Q: The target is a Knr4/Smi1-like domain-containing protein from Actinomycetes: MGGVWAGVRERVLALRAAPNRRAVFGAYFKECGHGFALRPVLTEEQVEAVERRRGVTFPAEYRAFLLEVGAGGAGPDYGLFPVDPGEDAAPSGTDADADADTDADTDADIDTAPPLFRPERTAEWEEHQSAEPQRSAYGDTAGEAARFRADHAAWDARDDELLAALTDGALYVSEQGCAYYTLLALTGPERGTMWHDARAAAEGVIPVELAGSAERVTFAQWYVHWLTIAERRAWEEPARKEAGA

The starting design is a 67-residue minibinder: GEEEQKRELIAWLKHKESIVSNLSSYRQKKLVEFVKKEFPFLSEEFIELLFYEDEDGNYKLNQAKLQ

Co-folded model of the target and the binder:
């Protein structure tokens, strides 16, 4: 009877009592660890409001996660980013982030297509990286120096465009540390699959792979894989205290 | 502090070992540059000890140093 998320909230929350819980990566890292806590689930109306505000339709497994498991908290790496239901007119604790709330998203319903997730453009960005103008290829005259500056500025502008486009149509769901992030594809043929934002290491946007398989990984596969490993690790006996120095 | 950053970096590298170990030499060098910025209390020499250059000139994660 239960769907893919049946019992998952309870499984995650139970890890708070596990004797080896601190060995699960990211769970208790300083003040930013998730501690196996989960935010409250959203109602159907709240999910619809978030989707409307952001101009997106969440992939089915992630949408069901928000309804059945939680709107952020415990998860792979340092955990899942929160999804706020966006309670309007709530004066207490207001973030004053009105620009995000005042976008004309309702007007976008008419003819605006959501951005297409195009991770194949990582290869285009890599080719652009190899074409960066090098000062040593230019002569020493003032005219040559000006030409280098113009060529490099044009290259920079194109690089910025390519980098920004690499995450179009994807949702940031988690941070991995060292400027690696986890994305959920929202649009296109890869919709519902998990990706690394690895641009900081010059890898671009590349697919998440599990257990040596090159098959695409869905949100539920990604999360449950983590949970299975986290449970095995957390319920082990803790390592003995470090032997004296 | 320095000791906390050492433990954090080692834990992260163990956690990401499969991805980091499969990076090309160029990309491993870019990652090392990024790690130096993220861990300012660690010496560049310590960070570079976590990597090595193999016989073919490829820059690699030194998995033995993570043990």
């Amino acid at each position: 009877m239960g769907g893919v998320w049946a019992g998952v909230r309870e499984r995650v929350l139970a890890l708070r009592a596990a004797p080896n819980r601190r060995a699960v990566f990211g769970a208790y890292f300083k003040e930013c660890g998730h501690g196996f806590a989960l935010r409250p689930v959203l109602t159907e109306e709240q999910v619809e409001a978030v989707e409307r505000r952001r101009g997106v339709t969440f992939p089915a497994e992630y949408r069901a996660f928000l309804l059945e498991v939680g709107a952020g908290g415990a998860g792979p790496d340092y955990g899942l980013f929160p999804v706020d239901p966006g309670e309007d007119a709530a004066p207490s604790g207001t973030d004053a982030d009105a620009d995000a709330d005042t976008d004309a998203d309702t007007d976008a319903d008419i003819d605006t297509a959501p951005p297409l997730f195009r991770p194949e453009r990582t290869a285009e960005w890599e080719e652009h990286q190899s074409a960066e103008p090098q000062r040593s290829a230019y002569g020493d005259t003032a005219g040559e120096a000006a030409r280098f500056r113009a060529d490099h500025a044009a290259w920079d502008a194109r690089d910025d465009e390519l980098l920004a486009a690499l995450t179009d149509g994807a949702l940031y769901v988690s941070e991995q540390g060292c400027a690696y992030y986890t994305l959920l594809a929202l649009t296109g043929p890869e919709r519902g699959t998990m990706w690394h934002d690895a641009r900081a290491a010059a890898e671009g946007v590349i697919p998440v792979e599990l257990a040596g398989s090159a098959e695409r990984v869905t949100f539920a596969q990604w999360y449950v894989h983590w949970l299975t490993i986290a449970e095995r690790r957390a319920w082990e006996e803790p390592a003995r205290k470090e032997a004296g120095a | 502090g320095e000791e906390e950053q050492k433990r954090e970096l080692i834990a992260w590298l163990k956690h990401k070992e499969s991805i980091v170990s499969n990076l090309s030499s160029y990309r491993q060098k870019k990652l090392v540059e990024f790690v130096k910025k993220e861990f300012p209390f660690l010496s560049e020499e310590f960070i570079e000890l976590l990597f090595y250059e193999d016989e073919d000139g490829n820059y690699k994660l030194n998995q033995a140093k993570l043990q």

How does it sit on the target?

A: The predictions give it no reliable placement. All structures and outcomes here are computed, and none comes from a binding measurement. Each round applies one or more swaps to the incumbent, the best design so far.

Q: True or false: R27F would outperform the starting design.

A: False, it is predicted to underperform. An aromatic ring replaces a positive charge on the binder's second helix, but neither version docks convincingly, so contacts cannot explain the decline.

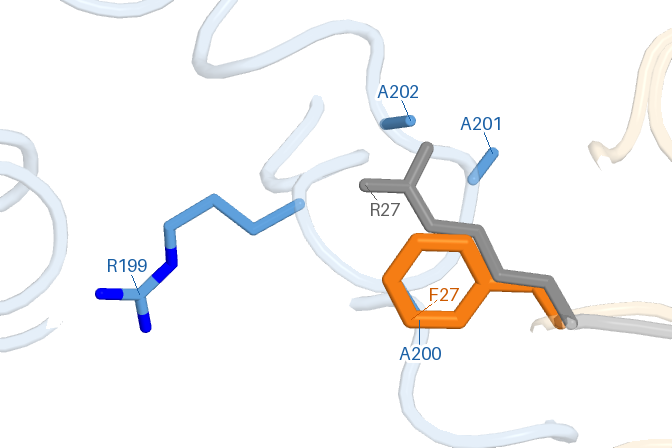
R27F near target Arg199, Ala200, Ala201 and Ala202, with the old binder laid onto the new pose, the old side chain gray, the new one orange and target residues blue. Here and below, any dashes link polar atoms that lie close in one sampled model; the text counts only contacts that most of the models share.

Q: Is it correct to say that I19L outperforms the incumbent?

A: Correct, by a large predicted margin. The binder now takes a defined position, with Leu19 on its first helix resting against target Tyr180 and His196. Leucine branches farther from the backbone than isoleucine, which may suit both the helix and this aromatic surface. I19L is carried forward.

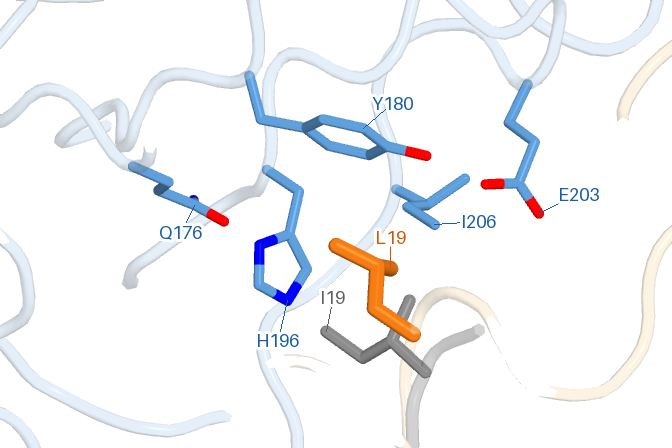
I19L with target Gln176, Tyr180, His196, Glu203 and Ile206.

Q: I'm tempted to drop L31Q from the panel. Would I miss a better binder?

A: No, drop it; predicted binding falls sharply. Leu31, on the binder's second helix, lies against target Tyr180. Glutamine keeps that contact and adds a hydrogen bond to the tyrosine, but the bond probably does not repay the cost of taking a polar amide out of water.

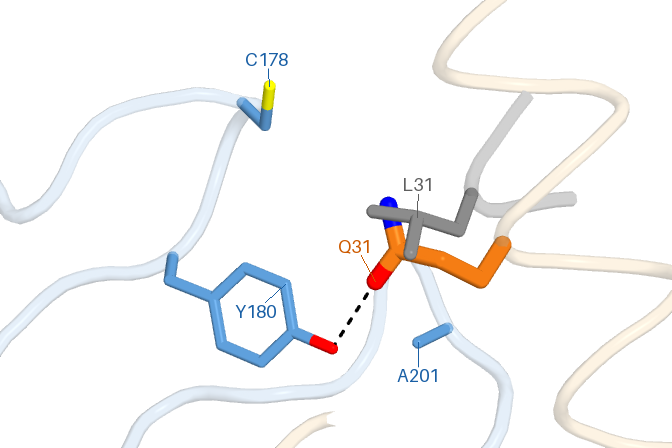
L31Q with target Cys178, Tyr180 and Ala201.

Q: Rate L23N: helps, hurts, or neutral?

A: It hurts badly in the predictions. Leu23, in a binder loop, only grazes target Glu203, and asparagine only grazes Glu203 and Tyr180. Elsewhere, binder Lys16 and Glu38 lose their packing against target Gln176 and Cys178, respectively, while binder Lys30 meets Ala202 and binder Phe39 meets Cys178. The loop may help position the helices, since its own contacts explain little.

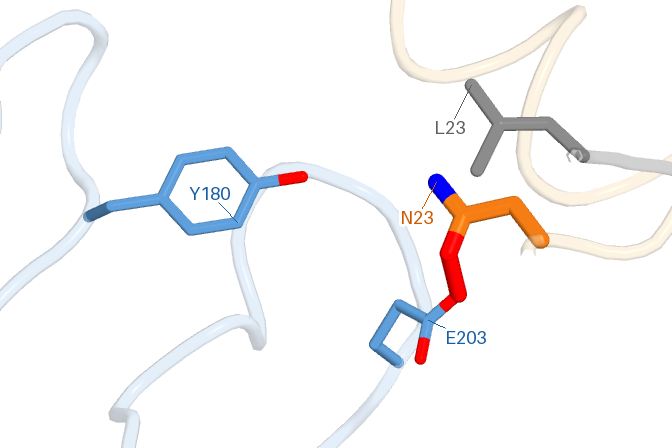
L23N with target Tyr180 and Glu203.

Q: Is V20I/R27P worth synthesizing if my goal is tighter binding?

A: No, it is expected to bind far worse. In the incumbent, Val20 on the first helix touches target Tyr180. Binder Arg27 forms salt bridges with target Glu126 and Glu203 and a hydrogen bond to the backbone of Ala202. The variant has no dependable placement. Proline removes the charge and could disrupt the second helix, but the effects of the two swaps cannot be separated.

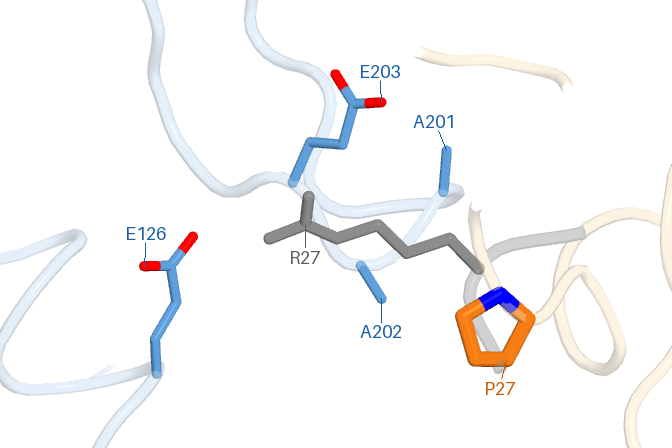
R27P with target Glu126, Ala201, Ala202 and Glu203.

Q: True or false: V35K would beat the incumbent.

A: False, it is predicted to fall far behind. Val35, on the binder's second helix, sits against target Cys178, and with lysine the binder no longer docks reliably. A long, charged side chain probably fits poorly at this small nonpolar contact.

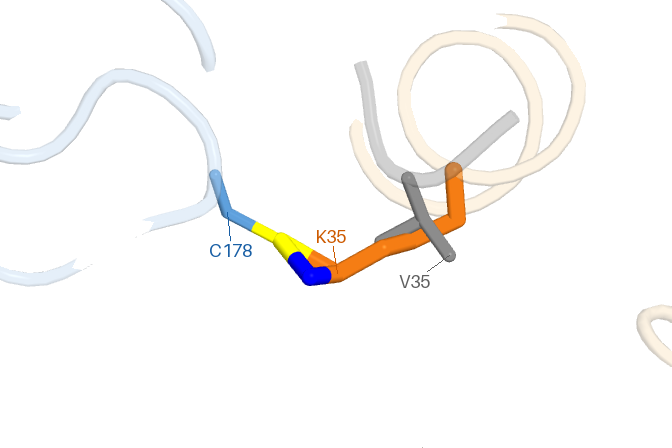
V35K with target Cys178.

Q: Is it correct that W12N outperforms the incumbent?

A: Incorrect; its modelled binding is much weaker. Trp12, on the binder's first helix, spans target Phe25, Gly177, Cys178 and Tyr180 and hydrogen-bonds to the backbone of Gln176. Asparagine keeps that bond and adds one to target Tyr78, but packs against Phe25 alone. Binder Lys16 also shifts, losing its salt bridge to target Asp77. Hydrogen bonding apparently cannot replace the broad ring.

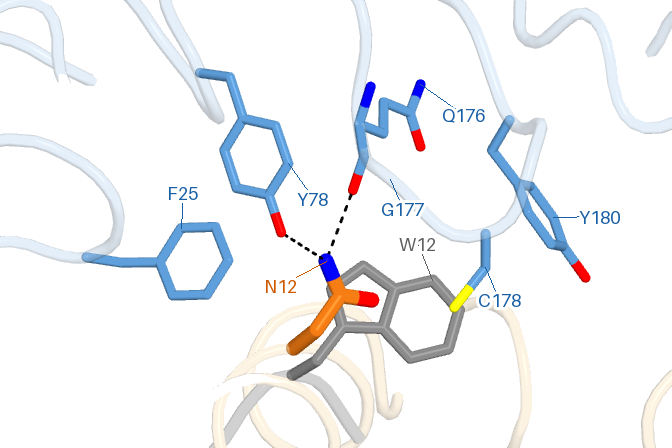
W12N with target Phe25, Tyr78, Gln176, Gly177, Cys178 and Tyr180.

Q: Would dropping E8K/R27K mean missing a better binder?

A: No, predicted binding declines steeply. Glu8, on the binder's first helix, leans on target Phe29 and forms a salt bridge with target Lys30, whereas Lys8 merely brushes Phe29, Cys32 and Tyr78. Binder Lys27 keeps the bridge to target Glu126 but lacks the one to Glu203 and the bond to the Ala202 backbone. Either swap could contribute.

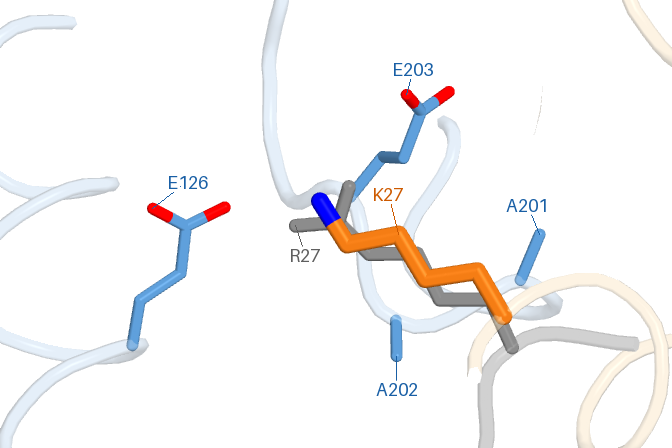
R27K, from E8K/R27K, with target Glu126, Ala201, Ala202 and Glu203.

Q: Does E8Y help, hurt, or make no difference?

A: It hurts, with a large computed drop. Binder Tyr8 lies against target Phe29 and Tyr78 and hydrogen-bonds to the Cys178 backbone, while binder Glu4 takes over the salt bridge to target Lys30. However, binder Trp12, Tyr26 and Leu31 lose their packing against target Phe25, Ala202 and Tyr180, respectively. Accommodating the ring may cost better contacts elsewhere.

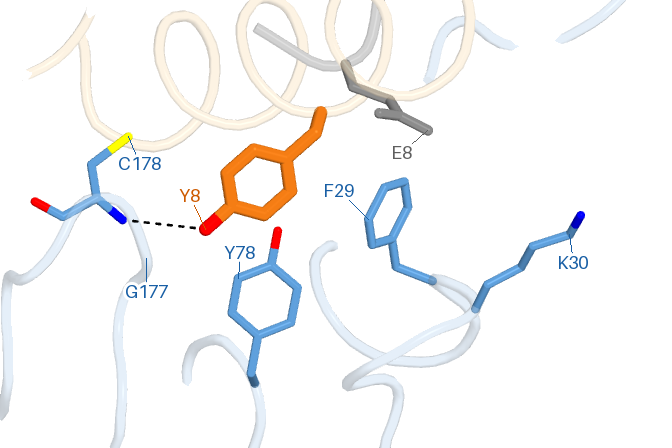
E8Y with target Phe29, Lys30, Tyr78, Gly177 and Cys178.

Q: Is R27K alone worth making for tighter binding?

A: No, it is predicted to bind worse. Lysine keeps the salt bridges to target Glu126 and Glu203 but loses both the packing and the backbone hydrogen bond at Ala202. Binder Trp12, Tyr26 and Leu31 shed the same contacts as in the previous round. Charge alone seems insufficient: arginine's flat, branched tip offers more surface and more ways to hydrogen-bond.

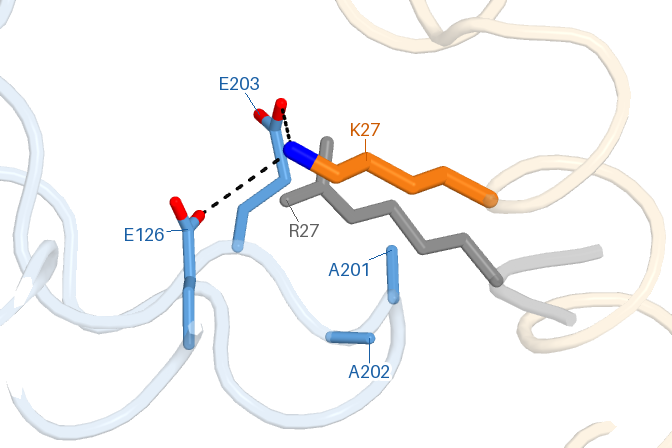
R27K with target Glu126, Ala201, Ala202 and Glu203.

Q: True or false: E8R/L49S would outperform the incumbent.

A: True, it is predicted to bind better, though the contacts do not show why. Binder Arg8 gives up the salt bridge to target Lys30 and only skims Phe29, Cys32 and Tyr78, while binder Leu31 loses its contact with Tyr180. Position 49, on the binder's third helix, has no lasting target contact before or after. Neither swap can take the credit alone, and both join I19L in the incumbent.

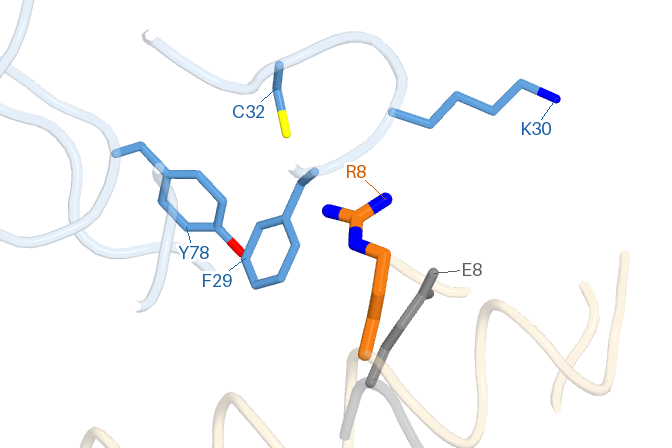
E8R with target Phe29, Lys30, Cys32 and Tyr78.

Q: Is it correct to say that W12Y improves on this incumbent?

A: Incorrect; it fares far worse in the predictions. Binder Trp12 covers target Phe25, Gly177, Cys178 and Tyr180, whereas the tyrosine variant finds no convincing placement. An aromatic ring is apparently not enough without tryptophan's shape and its bond to the Gln176 backbone.

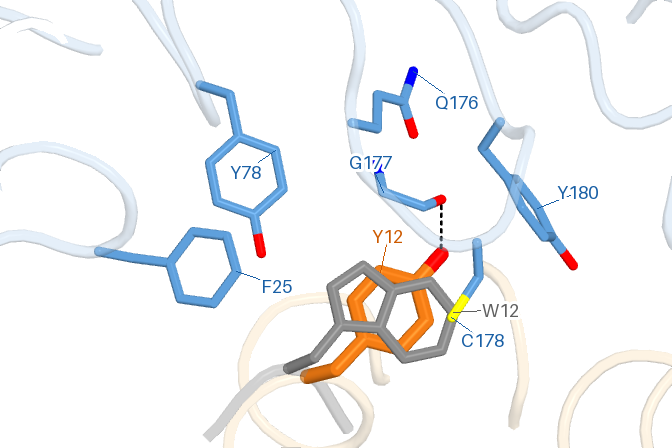
W12Y with target Phe25, Tyr78, Gln176, Gly177, Cys178 and Tyr180.

Q: If I leave out W12V, do I miss a better binder?

A: No, expected binding declines. Valine contacts target Phe25, Tyr78 and Gly177, but misses Cys178 and Tyr180, and its side chain cannot hydrogen-bond to Gln176. Binder Lys16 loses its bridge to target Asp77, and binder Phe34 and Glu38 come away from Cys178. Valine is probably too small for the site.

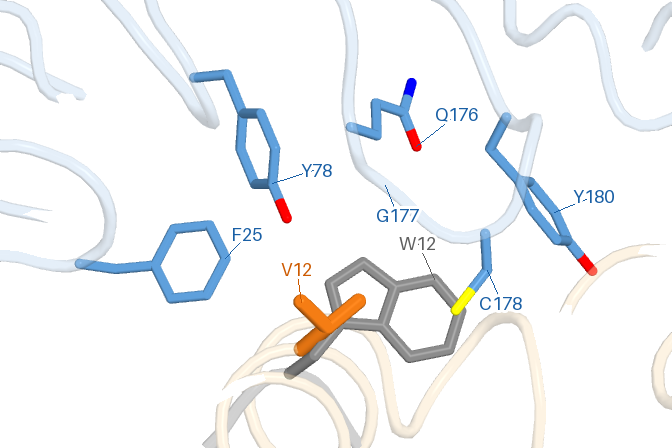
W12V with target Phe25, Tyr78, Gln176, Gly177, Cys178 and Tyr180.

Q: Rate R27S: helps, hurts, or neutral?

A: It hurts predicted binding. Serine hydrogen-bonds to target Glu203 and the Ala201 backbone, but arginine's salt bridges and its hold on Ala202 disappear. A short, neutral side chain seems unable to span this acidic patch.

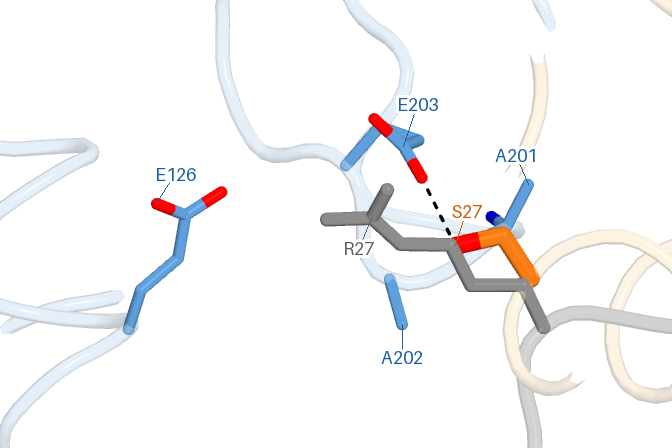
R27S with target Glu126, Ala201, Ala202 and Glu203.

Q: Is R8Y worth synthesizing for tighter binding?

A: No, its computed binding is weaker. Tyrosine settles against target Phe29 and Lys30, where binder Arg8 makes only glancing contacts. That fuller packing does not explain the decline, but tyrosine here now trails both glutamate and arginine.

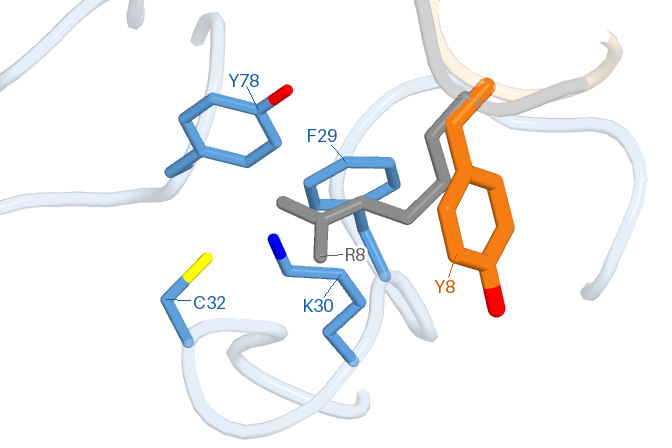
R8Y with target Phe29, Lys30, Cys32 and Tyr78.

Q: True or false: F34N would outperform the incumbent.

A: True, it is predicted to do better. Phe34, on the binder's second helix, rests against target Cys178, Ala179 and Ala200. Asparagine keeps the alanine contacts and adds a hydrogen bond to the Ala200 backbone, so a compact amide may suit this target loop. Binder Leu31 regains target Tyr180 and binder Phe39 reaches Cys178, although binder Arg27 loses its salt bridge to Glu203. F34N is kept.

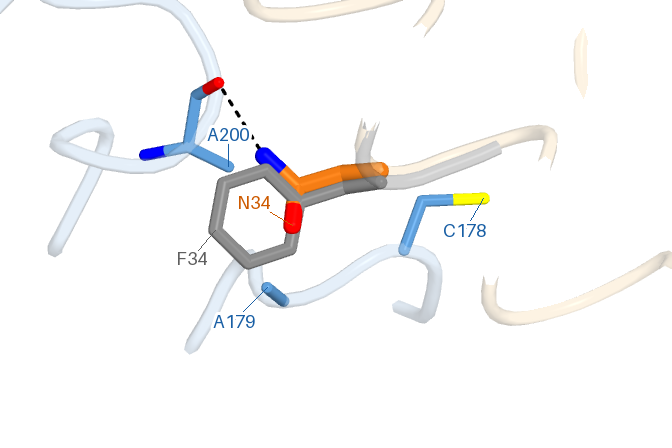
F34N with target Cys178, Ala179 and Ala200.

Q: Which design is best overall?

A: The I19L/E8R/L49S/F34N variant, which has a confidently predicted interface and ranks far above the start: GEEEQKRRLIAWLKHKESLVSNLSSYRQKKLVENVKKEFPFLSEEFIESLFYEDEDGNYKLNQAKLQ

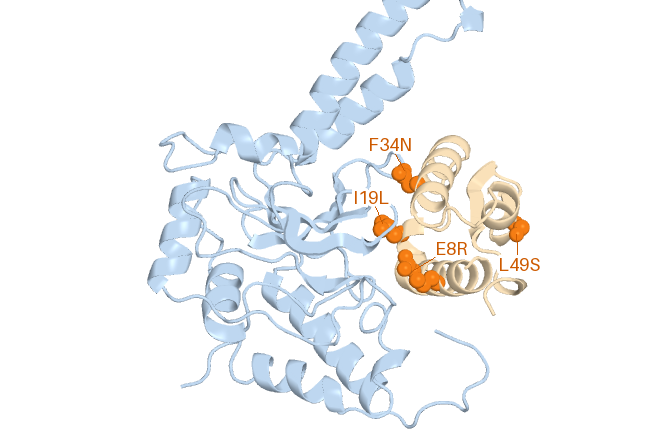
The whole final complex, with the target pale blue, the binder pale orange and side chains that differ from the start as orange spheres.

Q: What does this target want from a binder?

A: The predictions favor nonpolar side chains from two helices gathered around target Cys178 and Tyr180. On the binder's first helix, that means tryptophan at 12 and leucine at 19, with Val20 alongside and Lys16 pairing with target Asp77. On the second, they favor Leu31 and Val35 for packing, Asn34 for bonding to the target backbone, and Arg27 for reaching both target Glu126 and the Ala202 backbone. They also favor binder Leu23 and the Arg8/Ser49 combination, for less clear reasons.

They disfavor smaller residues at binder position 12, tyrosine at 8, the polar or charged replacements tried at 23, 31 and 35, and even lysine in place of Arg27. An added hydrogen bond is no guarantee of better predicted binding, especially where it displaces well-fitted nonpolar packing.